Substitutions in an antibody Fv against a Prochlorococcus cupin

The target is a cupin domain-containing protein from Prochlorococcus. The site spans several beta strands, their neighbouring loops and a short helical segment.

Target sequence: MQSTKQWDGNFLPHYPTSNAEITVLRITIPAGVNLPLHTHPVISAGVILQGTLQLTLQDGTTRLFNQGAALIETVNTVHTGKSLGPKDTVVLVFCAGSKHLPTTVQVKTQAL

Starting Fv: VH: QVQLQESGPGLVKPSETLSLTCTVSGFSVSGYELHWVRQAPGKGLEWLGVIISSEYSQYNTPFTSRLTISVDTSKNQFSLKLSSVTAADTAVYYCARLNFIGNSHWGQGTLVTVSS VL: EIVLTQSPDFQSVTPKEKVTITCRASQSVRTNLHWYQQKPDQSPKLLIKHASTRESGIPSRFSGSGSGTDFTLTINSLEAEDAATYYCQQYYNSPPTFGQGTKLEIK

The two are predicted to dock like this:
Amino acid sequence: MQSTKQWDGNFLPHYPTSNAEITVLRITIPAGVNLPLHTHPVISAGVILQGTLQLTLQDGTTRLFNQGAALIETVNTVHTGKSLGPKDTVVLVFCAGSKHLPTTVQVKTQAL
Amino acid sequence: QVQLQESGPGLVKPSETLSLTCTVSGFSVSGYELHWVRQAPGKGLEWLGVIISSEYSQYNTPFTSRLTISVDTSKNQFSLKLSSVTAADTAVYYCARLNFIGNSHWGQGTLVTVSS
Amino acid sequence: EIVLTQSPDFQSVTPKEKVTITCRASQSVRTNLHWYQQKPDQSPKLLIKHASTRESGIPSRFSGSGSGTDFTLTINSLEAEDAATYYCQQYYNSPPTFGQGTKLEIK
């Protein structure tokens, strides 16, 4: 996969220009679980190693990513993920960020 | 505007298949979480199942052998089929666009009576 | 599956009183608990999402609180139009589930 666009169709921001930090995560989400609402302040891309991941924007727009699929995450956009059954979802995620930025920021539910 | 509308027969005989269609407008059936929920007269809400992005379906455990949810993208509709019905399946049936984030849009509901 | 138990099942109430309805989950749903109002012959209407966020157009007399397993819907000054059945609903985990309902009637 090669793209300048995030899975939501919007363009990626610029790469960080200083204090570069690469983070690699292997995330397991139990089948049926919805993640908290969150944003990513860093650019990230992932591959679904097992199961199916549902990603949902605040307006309800929903995409599914099956095993073997690659995706480019949204940056600074509120969304959530759900692990569809029957298998747990396992995602390998590569984050291209800065030393001063977290990879994920949870959103206060009162702000919805 | 987001709208959902149920349609189908209001009377179904025991042992036959209950078939309902939800026609939607203001959004595409292929990009959302779409649910069927029912309510027996005087009873609470019972979740039946979901179809997500026209690709993934999940049914409530008691219904897995009898329930099918499908999509017709060309008509912007999604449907419910419940086989081998009994009087216990008499209910108001709702289609709804729901998700974890709290989006909530419901049809008006349609009463289906299972009777000889 | 996550079972939601509401209390009370039924309450007869006087206009302008404060009404409290509770919902208890069989396991933590964090803040993924929503409240619906259903009037006779109508579809459910979302009031409160994510435990405490009022849906657009919902009067300020409705409020929600709680997290984890214990949640509360409060109507601070009941109006006659609030006679309805109220349901809590979780979607923290599949399947989504509803409480059994709380019916409010006006005295």

All structures and binding outcomes here are computed predictions, and none comes from an experiment. Numbering runs sequentially along each chain, without an antibody scheme. Binder residues carry VH or VL, and residues without a chain label belong to the target.

Initially, VH covers the target's Gln54 to Leu64 stretch and reaches Thr80 and Leu84, while VL meets the Gly32 to Asn34 loop, Lys82 and Thr109.

1. Changing VH glycine 31 to asparagine and VH isoleucine 52 to lysine is predicted to impair binding severely. Originally, VH Gly31 makes a backbone hydrogen bond with Thr62, and VH Ile52 rests against Gln54, Leu64 and Leu84. The variant cannot be placed reliably, so its contacts are unknown. A charge between two leucines is a plausible problem, though neither substitution is isolated.

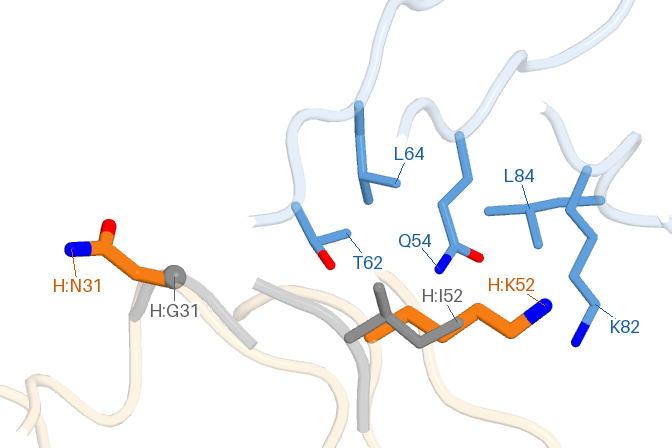
VH isoleucine 52 to lysine and glycine 31 to asparagine, overlaid on the earlier pose near Gln54, Thr62 and Leu64, with old side chains gray, new ones orange and target residues blue. Dashes in these pictures mark polar contacts in a single prediction; the discussion ignores those that don't recur across predictions.

2. VH tyrosine 56 to phenylalanine with VH phenylalanine 100 to valine is predicted to be neutral. VH Phe56 still touches Leu84 but lacks the hydroxyl that bonds to the Gly85 backbone. VH Val100 keeps Asn34 and Thr80 while giving up Leu35 and Pro36. Those lost contacts appear dispensable, but without a gain the starting design stays.

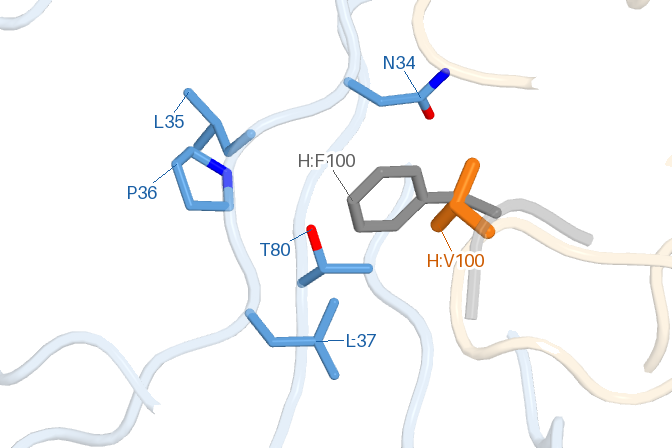
VH phenylalanine 100 to valine, beside Asn34, Leu35, Pro36 and Thr80.

3. Substituting VH asparagine 99 to threonine and VL asparagine 93 to leucine leaves predicted binding about the same. Either residue at VH 99 only grazes Thr56 and Gly60. VL Leu93 loses the hydrogen bond to the Val33 backbone and just brushes that loop, which suggests the bond contributes little. Neither substitution is kept.

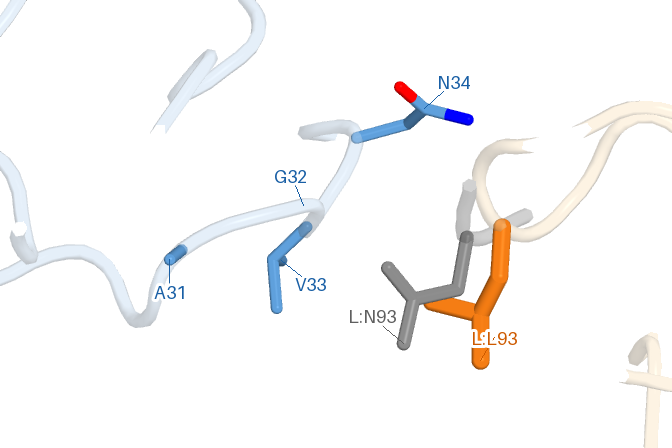
VL asparagine 93 to leucine, along the target loop from Ala31 to Asn34.

4. Together, VH glutamate 33 to arginine and VH phenylalanine 100 to leucine are predicted to destabilize the complex greatly. No dependable structure emerges to show what replaces the VH Glu33 hydrogen bond to Gln54 or the ring's packing. Since valine is tolerated at VH 100, suspicion falls on the charge reversal, which also puts a longer side chain beside Gln54.

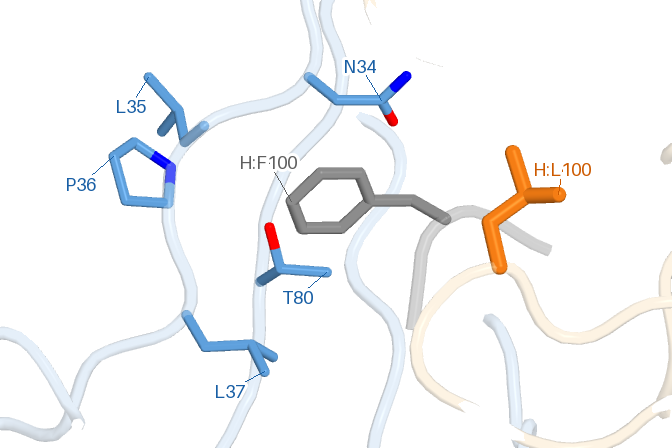
VH phenylalanine 100 to leucine, overlaid on the earlier pose near Asn34, Pro36 and Thr80.

5. The variant with VH tyrosine 32 to glutamine and VH tyrosine 56 to methionine is predicted to bind far worse. VH Gln32 keeps Gly60 but loses Thr61, VH Met56 keeps Leu84 but loses the Gly85 bond, and VH Ser53 comes away from Leu64. Flat rings may support these surfaces better than flexible chains, although either substitution could be responsible.

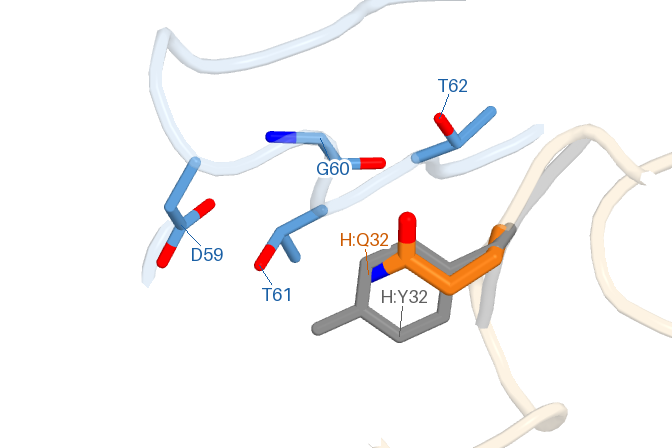
VH tyrosine 32 to glutamine, facing Asp59 through Thr62.

6. VH asparagine 103 to arginine plus VL serine 94 to proline is predicted to be harmful. VH Asn103 hydrogen bonds to the backbones of Gln58 and Gly60, whereas arginine hardly reaches Gln58. VL Pro94 lies against Gly32 but, having neither an amide hydrogen nor a hydroxyl, loses serine's bonds to Gly32 and Lys82. Both losses could contribute.

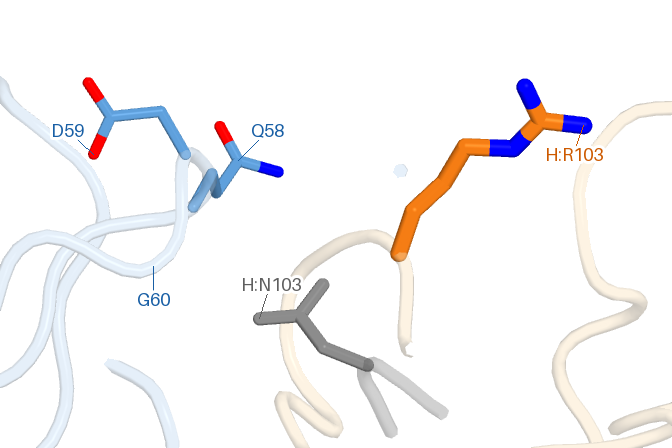
VH asparagine 103 to arginine, near Gln58, Asp59 and Gly60.

7. On its own, VH asparagine 103 to serine is predicted to impair binding. Serine makes no lasting target contact, so both bonds to the Gln58 to Gly60 loop disappear. Elsewhere, VH Phe100 gains Lys82 and VH Tyr56 loses its Gly85 bond. Asparagine's amide seems to have the reach and geometry this loop needs.

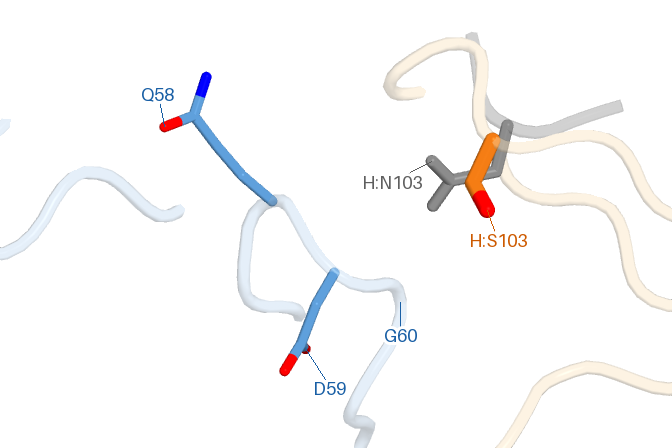
VH asparagine 103 to serine, near Gln58, Asp59 and Gly60.

8. VH glycine 31 to lysine is predicted to be harmless, with no gain to carry forward. The hydrogen bond to Thr62 survives. It joins backbone to backbone, which probably explains why adding a long side chain matters so little.

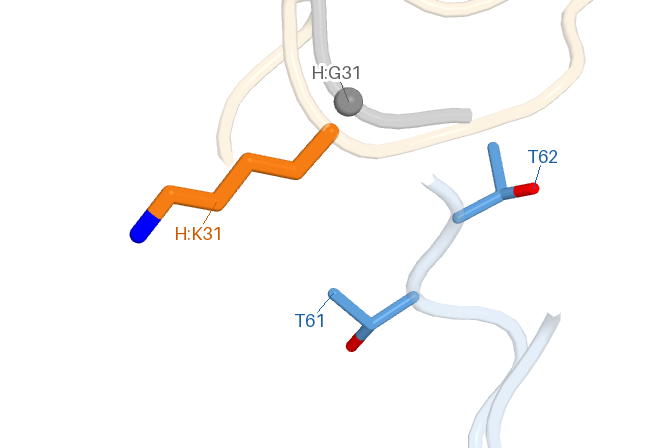
VH glycine 31 to lysine, beside Thr61 and Thr62.

9. Pairing VH glycine 31 to asparagine with VH phenylalanine 100 to isoleucine is predicted to be neutral. The Thr62 bond persists, and VH Ile100, like valine, touches just Asn34 and Thr80. The tolerance of VH Asn31 here points to VH Lys52 as the likely problem in variant 1.

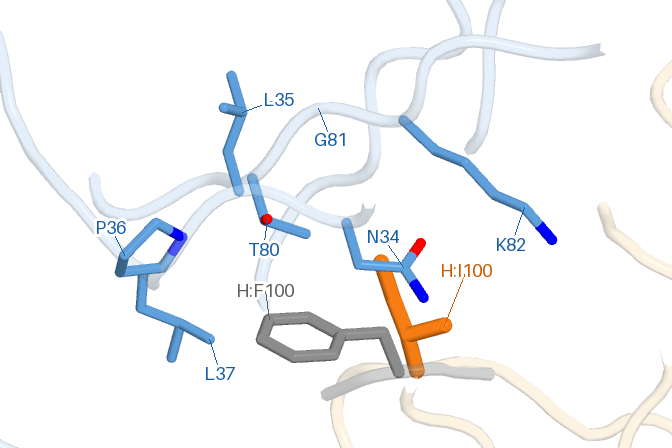
VH phenylalanine 100 to isoleucine, among Asn34, Pro36, Thr80 and Lys82.

10. With VH glutamate 55 to tyrosine and VL tyrosine 91 to threonine, the Fv is predicted to bind worse. VH Tyr55 retains Leu64 and adds a hydrogen bond to Asn66. VL Thr91 keeps its backbone bond to Asn34 but loses the bond to Lys82. A small polar residue may fill VL 91 poorly, though the pairing leaves the cause open.

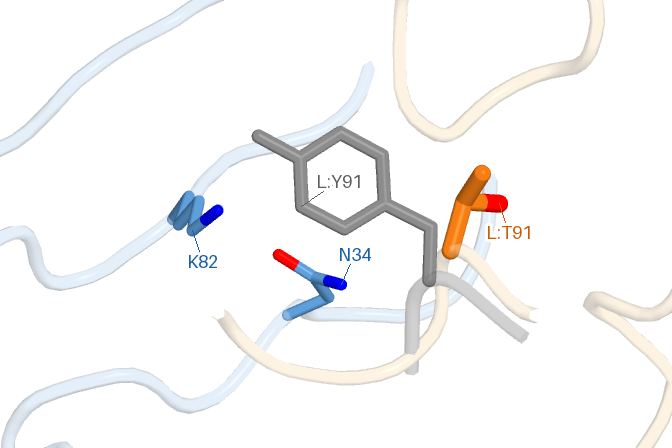
VL tyrosine 91 to threonine, with Asn34 and Lys82.

11. VH tyrosine 56 to histidine alongside VL tyrosine 92 to leucine is predicted to be deleterious. VL Leu92 preserves both backbone bonds to Asn34. VH His56 stays on Leu84 and trades the Gly85 bond for Thr52, Leu64 and a bond to Asn66. Meanwhile, VH Ser53 loses its Thr62 bond and VH Glu55 leaves Leu64, so histidine's new contacts may come at its neighbours' expense.

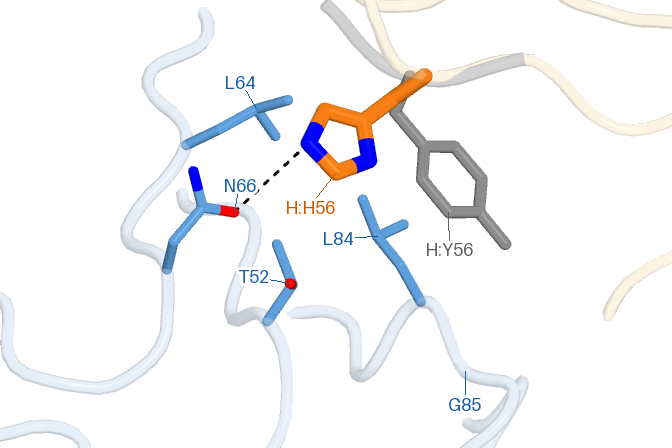
VH tyrosine 56 to histidine, among Thr52, Leu64, Asn66 and Leu84.

12. Predicted binding holds steady after VH phenylalanine 100 to tryptophan and VL serine 94 to histidine. Tryptophan spreads onto Gln54, Thr56, Gly81 and Lys82 and hydrogen bonds to Thr80 and the Leu35 backbone. VL His94 keeps the Gly32 backbone bond but loses the one to Lys82. Either the added contacts are worth little or the substitutions cancel. The starting Fv remains the best design so far.

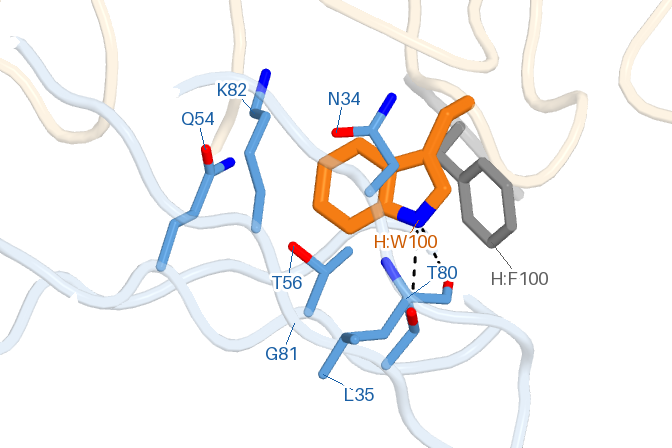
VH phenylalanine 100 to tryptophan, among Asn34, Leu35, Gln54 and Thr80.

13. VH phenylalanine 100 to proline, made alone, is predicted to improve binding. Proline keeps only the Asn34 contact, but VH Asn99 now settles against Thr56 and VH Ile101 reaches His79. By restricting the backbone, proline may hold CDR-H3 in a shape that seats its neighbours better. This becomes the best design so far.

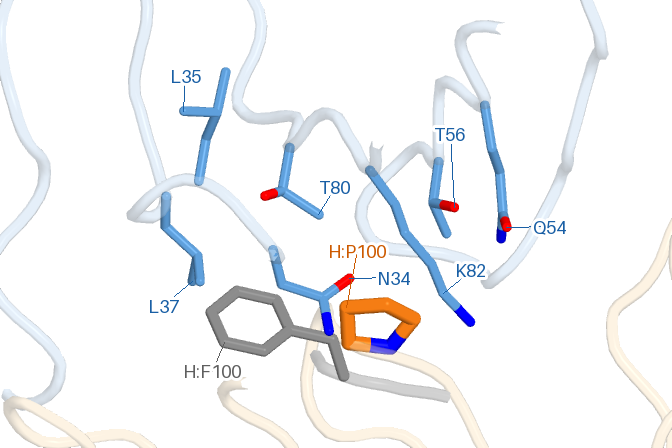
VH phenylalanine 100 to proline, near Asn34, Thr56 and Thr80.

14. On that background, VH asparagine 103 to lysine with VL tyrosine 92 to threonine is predicted to destabilize the complex. Lysine forfeits the Gln58 and Gly60 bonds, while VH Arg97 loses its Asp59 bond and VH Asn99 leaves Thr56. VL Thr92 holds the Asn34 backbone but no longer covers Val33. New contacts from VL Arg30 to Asn34 and Pro36 evidently do not compensate, consistent with a need for VH Asn103.

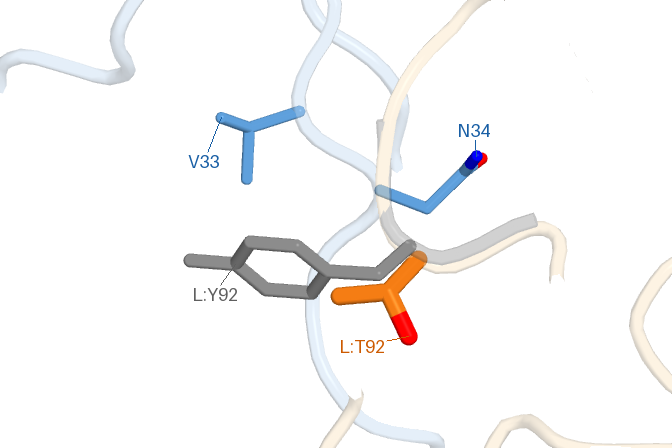
VL tyrosine 92 to threonine, beside Val33 and Asn34.

15. The single substitution of VH isoleucine 52 to asparagine is predicted to be very harmful. A hydrogen bond to Gln54 replaces packing against Gln54 and Leu64. VH Ser53 and VH Glu55 also lose Leu64, and the serine's Thr62 bond breaks, although VH Gly31 and VH Glu33 gain contacts. As variant 1 hints, CDR-H2 seems to need a hydrophobic anchor here.

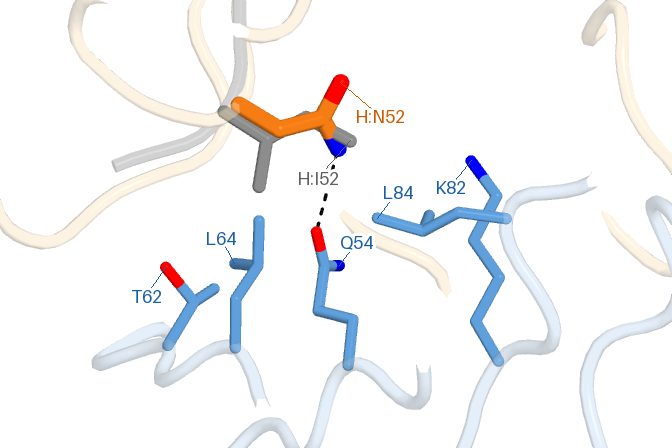
VH isoleucine 52 to asparagine, among Gln54, Thr62, Leu64 and Leu84.

16. Combining VH tyrosine 32 to histidine with VL asparagine 93 to leucine is predicted to be beneficial. Histidine preserves ring contact with Gly60 and Thr61. VL Asn93 only skims its target loop in this background, whereas leucine sits against Gly32 and the nonpolar Val33. VL His50 loses Thr109. The leucine's fit could explain the gain, but it also appears in neutral variant 3, so credit is uncertain. Both substitutions are carried forward.

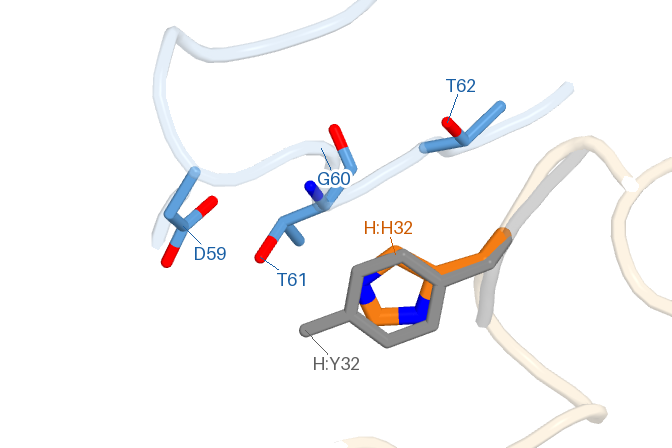
VH tyrosine 32 to histidine, facing Asp59 through Thr62.

17. Adding VH glycine 31 to lysine and VL tyrosine 91 to leucine is predicted to stabilize the complex, and both are kept. Their backbone bonds to Thr62 and Asn34 persist. However, Lys82 loses its bond to VL 91 and a salt bridge to VH Glu33, VH Asn99 leaves Thr56, and VH Asn103 loses its Gln58 bond. These contacts do not explain the gain. Lysine alone is neutral in variant 8, which hints at the leucine, though the background differs.

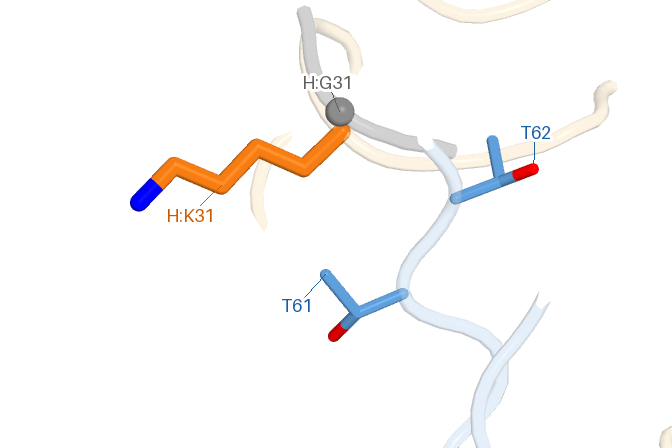
VH glycine 31 to lysine, beside Thr61 and Thr62.

18. Changing VH histidine 32 to tyrosine and VL leucine 91 to aspartate is predicted to impair binding, so neither is kept. Both positions retain their contacts, but VH Ile101 loses Thr56 and VH Asn103 loses its Gly60 bond, while VH Asn99 gains Gly60 and VL His50 gains Leu37. Aspartate, like threonine, may be too small and polar for VL 91, although the returning tyrosine could also contribute.

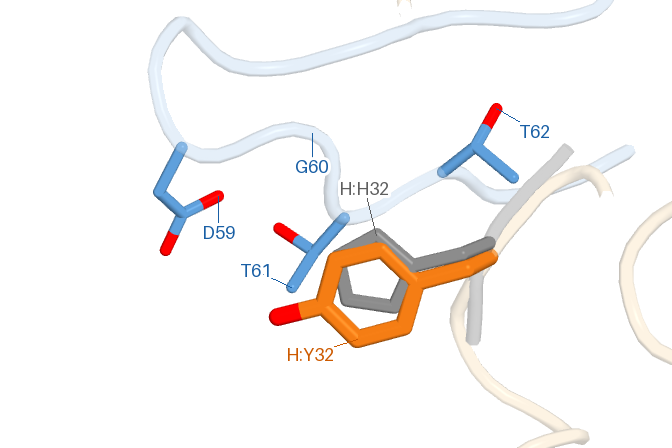
VH histidine 32 to tyrosine, facing Asp59 through Thr62.

The best design overall is variant 17, carrying VH Lys31, VH His32, VH Pro100, VL Leu91 and VL Leu93. It is predicted to bind far better than the starting Fv, and its interface is modelled with confidence.

Final Fv: VH: QVQLQESGPGLVKPSETLSLTCTVSGFSVSKHELHWVRQAPGKGLEWLGVIISSEYSQYNTPFTSRLTISVDTSKNQFSLKLSSVTAADTAVYYCARLNPIGNSHWGQGTLVTVSS VL: EIVLTQSPDFQSVTPKEKVTITCRASQSVRTNLHWYQQKPDQSPKLLIKHASTRESGIPSRFSGSGSGTDFTLTINSLEAEDAATYYCQQLYLSPPTFGQGTKLEIK

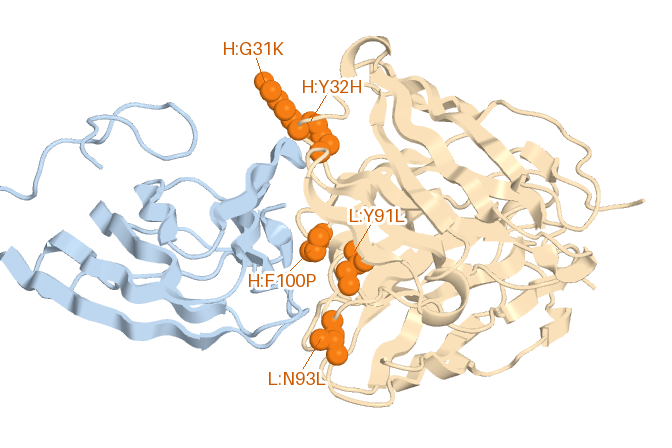
The final complex, with the target pale blue, the binder pale orange and side chains that differ from the start as orange spheres.

For this target, the predictions favor hydrophobic anchors surrounded by hydrogen bonds to exposed target backbone. The clearest preferences are VH Ile52 against Gln54 and Leu64, and VH Asn103 at the Gly60 loop. VH Ile101 packs broadly across Leu37, Thr56 to Gln58, His79 and Thr80, although no variant tests it. Next to it, VH 100 accepts several nonpolar sizes but does best as proline.

Around that core, the favored designs have rings at VH 32 and VH 56, glutamate at VH 33 and leucines at VL 91 and VL 93. They keep VL Tyr92 and VL Ser94 bonded to the Asn34 and Gly32 backbones. These preferences rest on paired substitutions and are less certain. VH 31 contacts the target through its backbone and tolerates varied side chains. The predictions argue against polar or charged residues at VH 52 and against replacing VH Asn103, and more tentatively against arginine at VH 33, small polar residues at VL 91 and proline at VL 94. Extra contacts alone are a poor guide to predicted binding, so check what each substitution does to its neighbours.